# Changing a nanobody against a STAS domain-containing protein

Target, a STAS domain-containing protein: MYMAMNERMVNGVMVIELSGKFLNDPQVSDFVDRFSDLKESGAYKVVTDLGGVNYISSAGVGALVGGAKSLREDSGDLKLANLSERTENVLISRLGSVFNIFHTVDEAVNSF

Starting nanobody, numbered sequentially along the chain: EVQLVESGGGLVQAGGSLRLSCVASGITISKRVMAWYRQPPGNERDWVATIADDILIYADSVKGRFTVSRDNAKNTLYLQMNSLEPEDTATYYCWDWGDPIWGQGTLVTVSS

Backbone model:
């Protein structure tokens, strides 16, 4: 039950690389706490790279929804990139209109 | 200044019910993505539920037993907890994704 998070700034956009399983606690709690830090520091343009994520839980979906809608309130966004076909099918089939989804991280970054 | 004040916790026997309240100030709760989290004694914070507009998402462990609602006139978020179990024992927190700062929470203790 783990998720690794790596972060880098690309042209003013925070790219968060997620890997493993984006499951319920503690991995979703770590994302939520990090999101709090990002908002506090003024990082409102975020891309999550889901290329290493092989499973996403309801808690993970909830965190992504929360992050996206919250950042949009500050003229930003939390965009999703590099999804596996399985993860994309899960998100699009139920929440496709909620997220801005891109094939590559570069496409997502450049969309800002 | 955003403040979220949780209340309504207490001691309840297994099978019982409680309603938690989260009174918000500094935000309009109906325009935010809100969530409930809980922290069992000695454990990490667990996600319980998220409400975003008309989207309601619940943790599998509470589905069918817990219901999130809002009273916009009172700027208050509720968590109705039915069929409580000892594993529901935790400090419960409401969470505003727009201004993600943790409050004091309200303790719920479920005895067998």
């Amino acid at each position: 039950m783990y998720m690794a998070m790596n972060e880098r700034m690309v042209n003013g956009v925070m790219v968060i690389e997620l890997s493993g399983k984006f499951l319920n606690d503690p991995q979703v709690s770590d994302f939520v706490d990090r999101f709090s830090d990002l908002k506090e520091s003024g990082a409102y343009k975020v891309v999550t790279d889901l290329g290493g994520v092989n499973y996403i839980s309801s808690a993970g979906v909830g965190a992504l929804v929360g992050g996206a809608k919250s950042l949009r309130e500050d003229s930003g966004d939390l965009k999703l990139a590099n999804l596996s076909e399985r993860t994309e099918n899960v998100l699009i089939s139920r929440l496709g209109s909620v997220f801005n989804i891109f094939h590559t991280v570069d496409e997502a970054v450049n969309s800002f | 200044e955003v403040q979220l004040v949780e209340s309504g916790g207490g001691l309840v026997q297994a099978g019982g019910s409680l309603r938690l309240s989260c009174v918000a100030s500094g935000i309009t709760i109906s325009k935010r993505v809100m969530a409930w989290y809980r922290q069992p004694p000695g454990n990490e914070r667990d996600w319980v539920a998220t409400i975003a507009d008309d989207i309601l998402i619940y943790a599998d462990s509470v589905k069918g037993r817990f219901t999130v609602s809002r009273d916009n006139a009172k700027n208050t978020l509720y968590l109705q907890m039915n069929s409580l179990e000892p594993e529901d024992t935790a400090t419960y927190y409401c969470w505003d994704w727009g201004d993600p700062i943790w409050g004091q929470g309200t303790l719920v203790t479920v005895s067998s």

Every structure and binding effect below is computed, and none has been measured.

## 1. D53Q

The predicted effect of D53Q, in the binder's CDR2, is unfavorable. The change replaces a short, negative side chain with a longer, neutral amide. Neither version can be placed reliably on the target, so there are no contacts to explain the difference. The starting design remains the parent, meaning the best design so far and the basis for the next mutant.

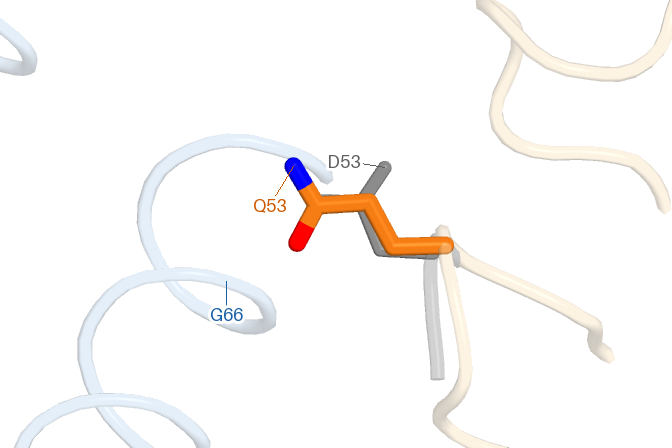
D53Q near target G66, with the old binder laid onto the new pose (old side chain gray, new one orange, target residues blue). Only one of the repeated predictions is pictured each time, with dashes for its possible hydrogen bonds; some don't hold up in repeat predictions, and the text doesn't count them.

## 2. I57L and P100V

With I57L in CDR2 and P100V in CDR3, the prediction is that the binder may well grip the target more tightly. A credible pose now appears, with binder L57 against target V61 and binder V100 against target F35, S36 and K39. Leucine may fit the helix surface better than the beta-branched isoleucine, or losing proline may free the CDR3 backbone. The effects cannot be separated, and both changes carry forward.

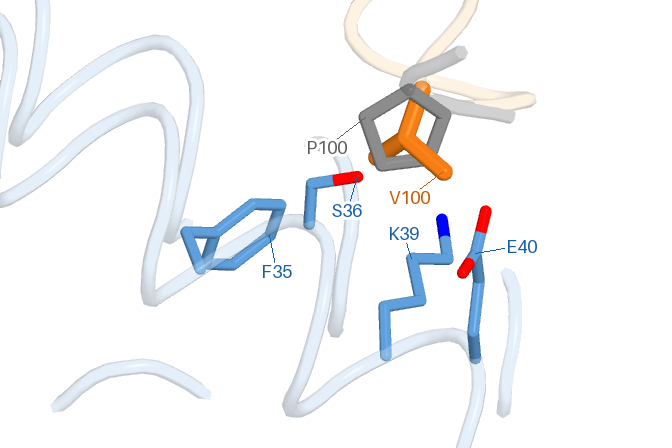
P100V beside target F35, S36, K39 and E40.

## 3. D53E and I55W

For D53E and I55W, both in CDR2, the predicted direction of binding is downward. In the parent, D53 forms a salt bridge with target K69 and I55 rests on target L95, but the mutant's placement is uncertain. Glutamate keeps the charge while holding it farther out, and tryptophan may be too bulky for the spot by L95. The parent stays.

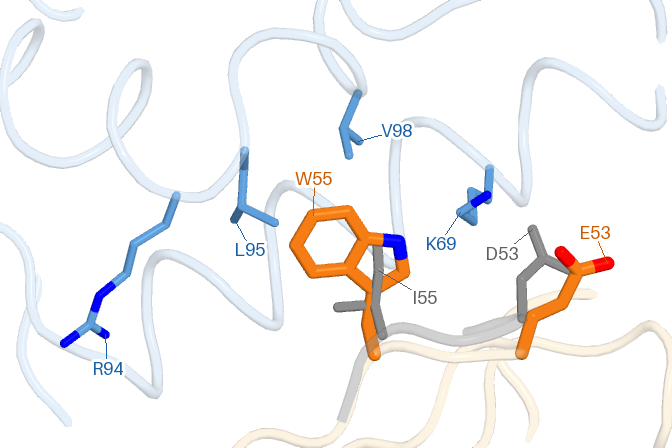
I55W and D53E with target K69, R94, L95 and V98.

## 4. D53Q, I55V and V100T

For D53Q and I55V in CDR2 plus V100T in CDR3, the model expects binding to fall sharply. No dependable pose remains, and each change could contribute. Glutamine lacks the charge that pairs with target K69, valine has less reach toward target L95, and threonine brings a hydroxyl into the packing around target F35. None is kept.

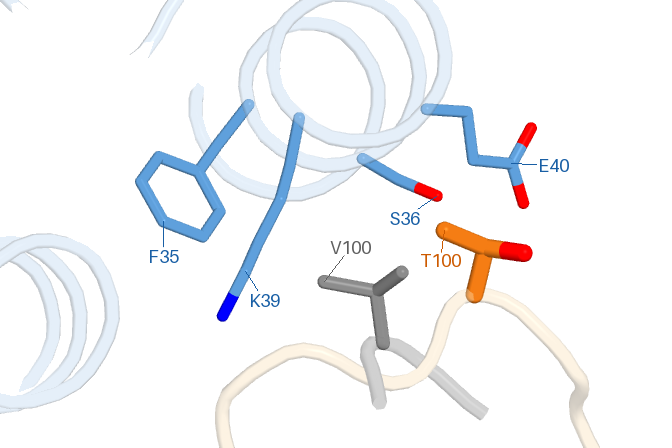
V100T near target F35, S36, K39 and E40, with the mutant laid onto the parent's pose.

## 5. Y58W and G98D

The mutant with Y58W in CDR2 and G98D in CDR3 is predicted to underperform the parent by a wide margin. The parent's Y58 only grazes target S58, while its G98 backbone hydrogen-bonds to target K39. The mutant has no settled binding mode. Aspartate might be repelled by nearby target E73, or the larger ring at 58 might not fit. Both changes are dropped.

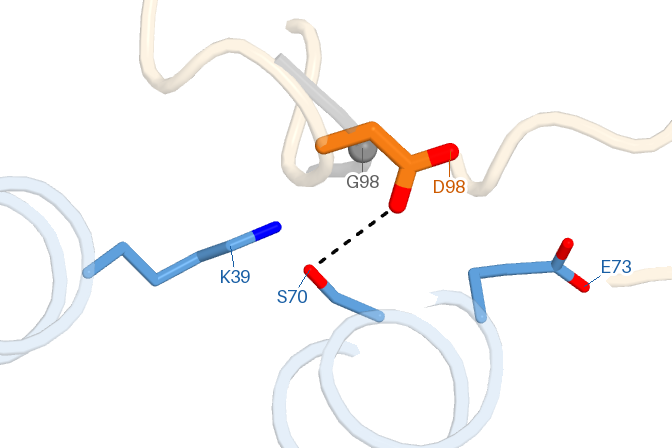
G98D with target K39, S70 and E73.

## 6. K31D, Y58L and G98S

Swapped into the parent, K31D in CDR1, Y58L in CDR2 and G98S in CDR3 boost predicted binding. Binder S98 keeps the backbone hydrogen bond to target K39 and adds a hydrogen bond to target E73, a natural partner for a small hydroxyl. Binder positions 31 and 58 lose their glancing contacts with target E73 and S58, respectively.

Elsewhere, binder T50 now meets target G62, and binder V100 also reaches target E40. Serine offers the most visible explanation, though it is not tested alone. All three changes enter the parent.

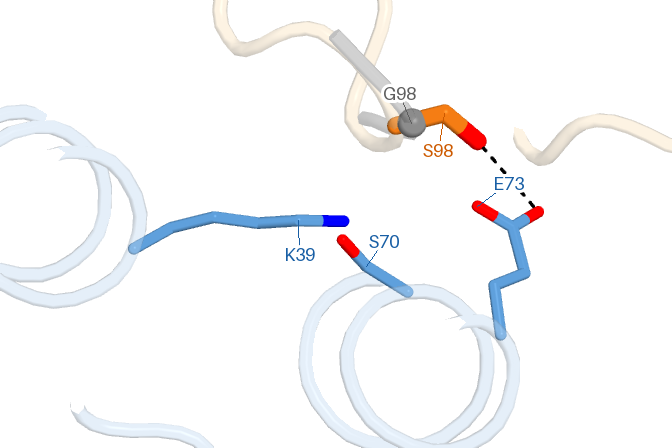
G98S with target K39, S70 and E73.

## 7. W97A and S98Q

The computed verdict on W97A with S98Q, both in CDR3, is strongly unfavorable. The parent's W97 lies across target F31, V32, F35, A63, G66 and G67, and its backbone hydrogen-bonds to target S70. Glycine and alanine leave room on a helix for a broad ring, while the phenylalanines and valine provide a hydrophobic wall.

An alanine at 97 probably leaves that space empty, and glutamine may be too long to reproduce serine's bond to target E73. The mutant cannot be positioned with confidence, and the parent stands.

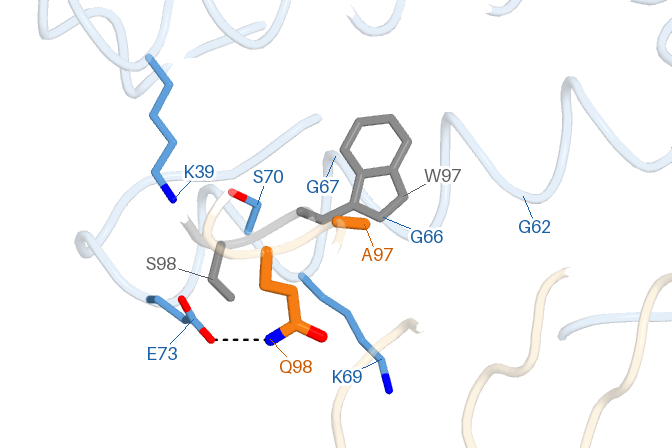
W97A and S98Q with target K39, G62, G66, G67, K69, S70 and E73.

## 8. A52V and D99R

With A52V in CDR2 and D99R in CDR3, the modelled binder may well hold the target more firmly. Where A52 only brushes target V65 and K69, the larger V52 packs against both, plausibly filling a gap.

Binder position 99 has no consistent target contact before or after, but binder R32 gains a salt bridge to target E73. The charge reversal at 99 could therefore be acting indirectly, so valine cannot take sole credit. Both changes carry forward.

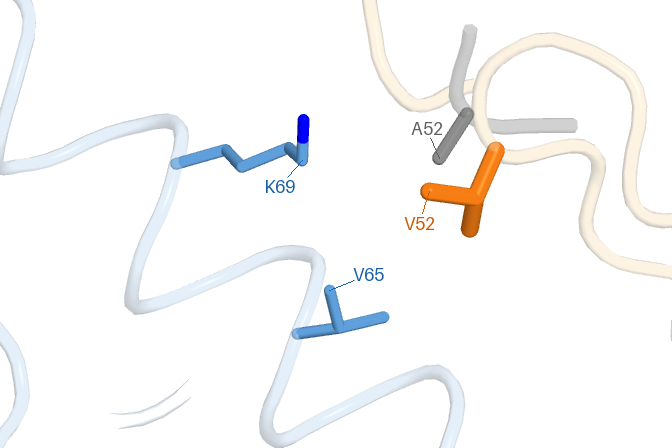
A52V beside target V65 and K69.

## 9. R32K

For R32K in CDR1, predicted binding moves upward. Lysine preserves the salt bridge to target E73 and also packs against that residue. Since the charge is unchanged, the benefit probably comes from shape, with the slimmer lysine tip settling in more easily than arginine's flat guanidinium. This mutant becomes the parent.

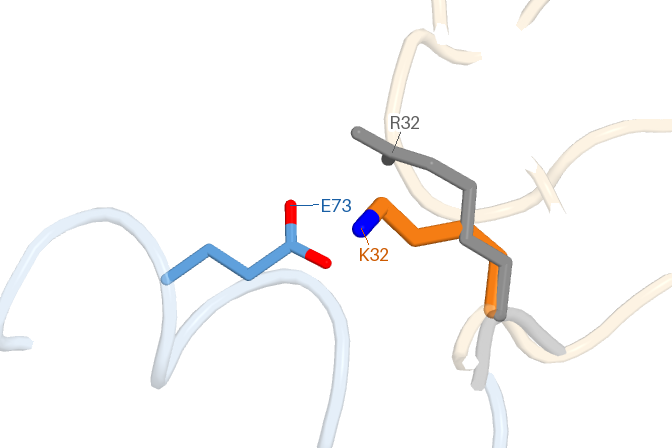
R32K beside target E73.

## 10. K32F

For K32F, at the same CDR1 position, the model expects binding to fall. Phenylalanine still lies against target E73 but cannot pair with its charge. A new salt bridge between binder R45 and target D33 apparently does not make up the loss. Packing alone seems insufficient here, and K32 stays.

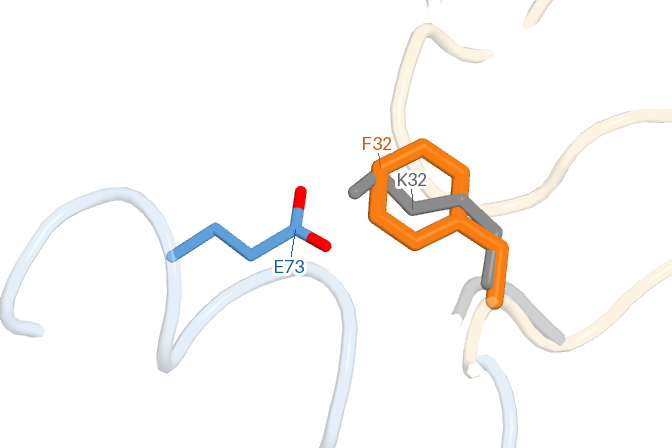
K32F beside target E73.

## 11. V33A

The CDR1 mutant V33A is predicted to underperform the parent. Both valine and alanine contact target G66 and K69, so the contact partners do not explain the result. Alanine may simply fill less of the space over the target's glycine. The binder keeps V33.

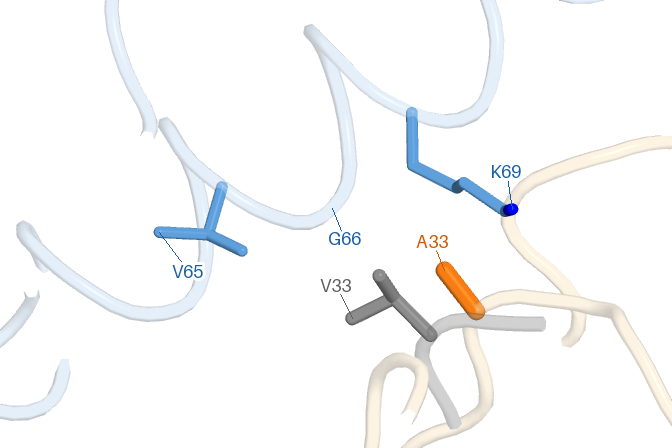
V33A with target V65, G66 and K69.

## 12. T50L

Introduced into the parent's CDR2, T50L severely impairs predicted binding. Binder T50 sits against target G62, where the absence of a side chain lets the binder come very close to the helix. With leucine, no convincing pose emerges. The longer side chain likely holds the surfaces apart, though losing the hydroxyl could matter too. T50 is retained.

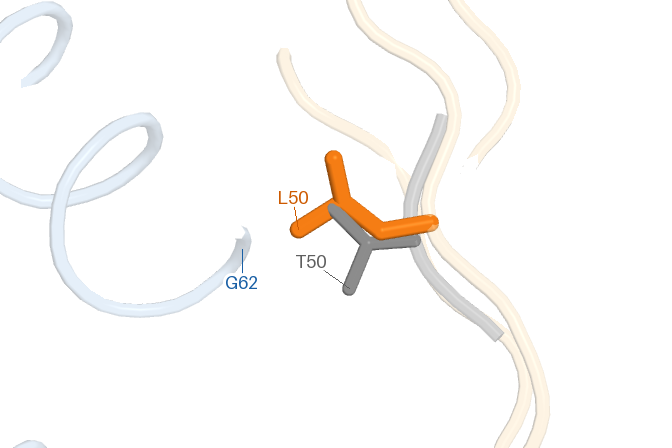
T50L beside target G62.

## 13. L58I and S98R

For L58I in CDR2 with S98R in CDR3, the computed call is very unfavorable. In the parent, L58 hardly reaches target S58, whereas binder S98 hydrogen-bonds to target K39 and E73. The mutant's pose is unresolved. Arginine could in principle pair with E73, but it may be too large here or be repelled by K39. An effect of isoleucine cannot be excluded, and neither change is kept.

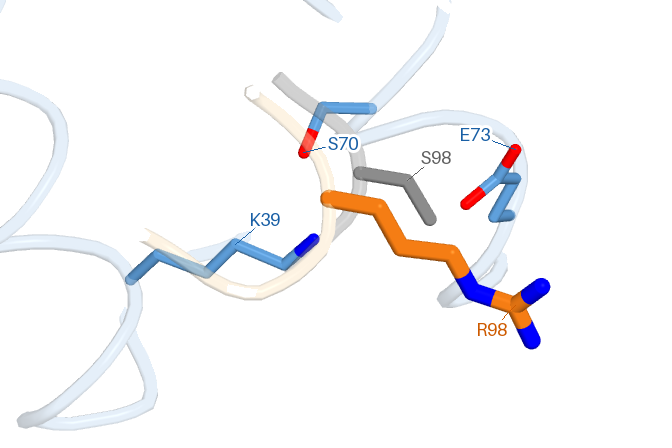
S98R with target K39, S70 and E73.

## 14. I55P and L57R

With I55P and L57R in CDR2, the binder may well attach far more weakly, according to the prediction. The parent's I55 and L57 cover the hydrophobic target residues L95 and V61, and the mutant finds no reliable fit. Proline may distort the loop, while arginine would put a charge against a nonpolar surface. The parent is unchanged.

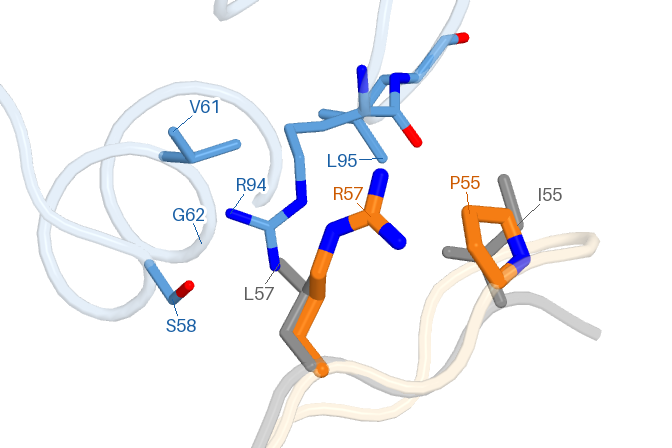
L57R and I55P near target S58, V61, G62, R94 and L95, with the mutant laid onto the parent's pose.

## 15. V33I, L57I and S98V

For V33I in CDR1, L57I in CDR2 and S98V in CDR3, predicted binding heads steeply downward. The model cannot place this mutant with any certainty. Isoleucine at 33 may crowd target G66 and K69, isoleucine at 57 presents a different shape to target V61, and valine at 98 has no hydroxyl to offer target E73. Any of these could be responsible, and all are discarded.

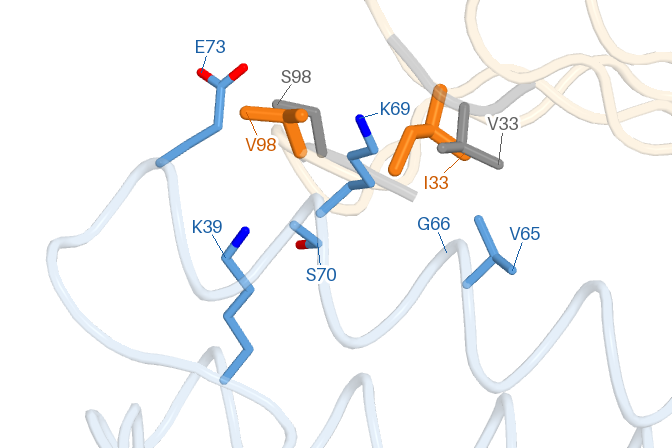
V33I and S98V with target K39, V65, G66, K69, S70 and E73.

## 16. L57R and V100I

For L57R in CDR2 with V100I in CDR3, the model expects a large drop in binding. Arginine again replaces the leucine on target V61, and again there is no trustworthy pose. That casts suspicion on L57R, but isoleucine could also overfill the place that binder V100 occupies against target F35, S36, K39 and E40. The parent stays.

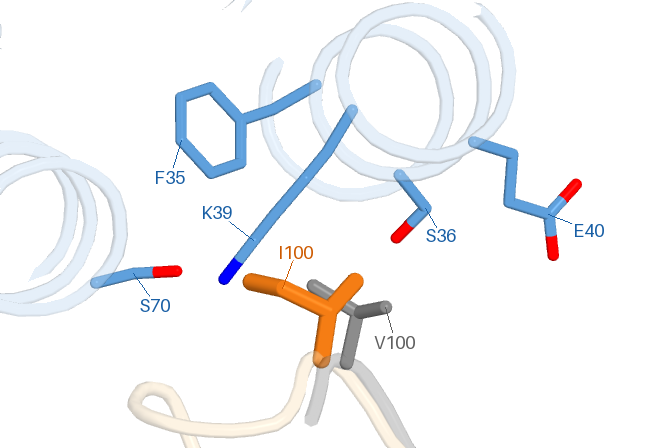
V100I with target F35, S36, K39 and E40.

## 17. D53E, L57V and S98R

The mutant combining D53E and L57V in CDR2 with S98R in CDR3 is predicted to fall far short of the parent. The changes affect the salt bridge to target K69, the packing on target V61 and the hydrogen bonding around target E73, and no clear pose survives. D53E and S98R each appear in an earlier unfavorable mutant, but never alone, so the cause remains open. None is adopted.

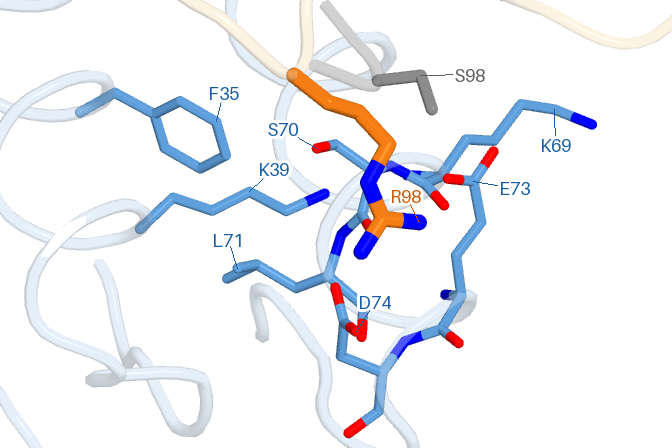
S98R near target K39, K69, S70, E73 and D74, with the mutant laid onto the parent's pose.

## The resulting design and what the target favors

The best design is mutant 9, which is predicted to bind far better than the start and has a confidently modelled interface. It carries K31D, R32K, A52V, I57L, Y58L, G98S, D99R and P100V.

Final sequence: EVQLVESGGGLVQAGGSLRLSCVASGITISDKVMAWYRQPPGNERDWVATIVDDILLLADSVKGRFTVSRDNAKNTLYLQMNSLEPEDTATYYCWDWSRVIWGQGTLVTVSS

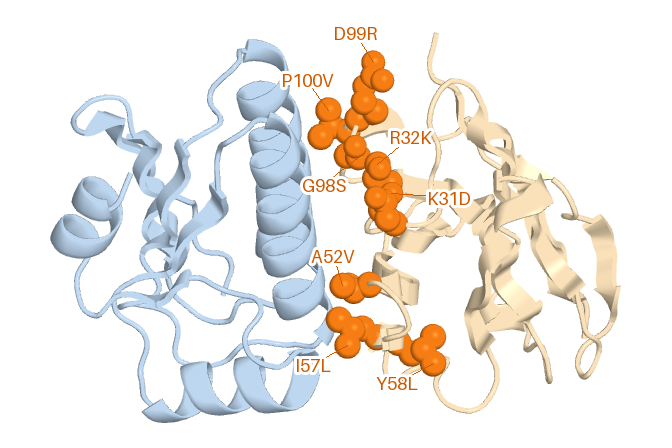
The final complex, with the target pale blue, the binder pale orange and side chains that differ from the start as orange spheres.

The predictions favor a hydrophobic center built on a large aromatic, binder W97, lying across the target's helices. Binder W95 and W102 flank target V32, and framework W47 rests on target S58 and A59. Around them, the favored binder side chains are compact where the helices come close (V33, T50, V52 and V100), and larger and aliphatic over target L95 and V61 (I55 and L57).

Among the polar contacts, the predictions favor aspartate at binder 53 for target K69, lysine at 32 for target E73, and a small hydroxyl at 98, which reaches E73 while its backbone bonds to target K39. Binder D46 sits near the like-charged target D25, a possible liability that no mutant tests.

Single changes argue against putting leucine at binder 50, shrinking V33 or trading the positive charge at 32 for an aromatic ring. With less certainty, the combined changes argue against trimming W97, replacing D53, putting a charge at 57, or giving position 98 a bulky or charged side chain.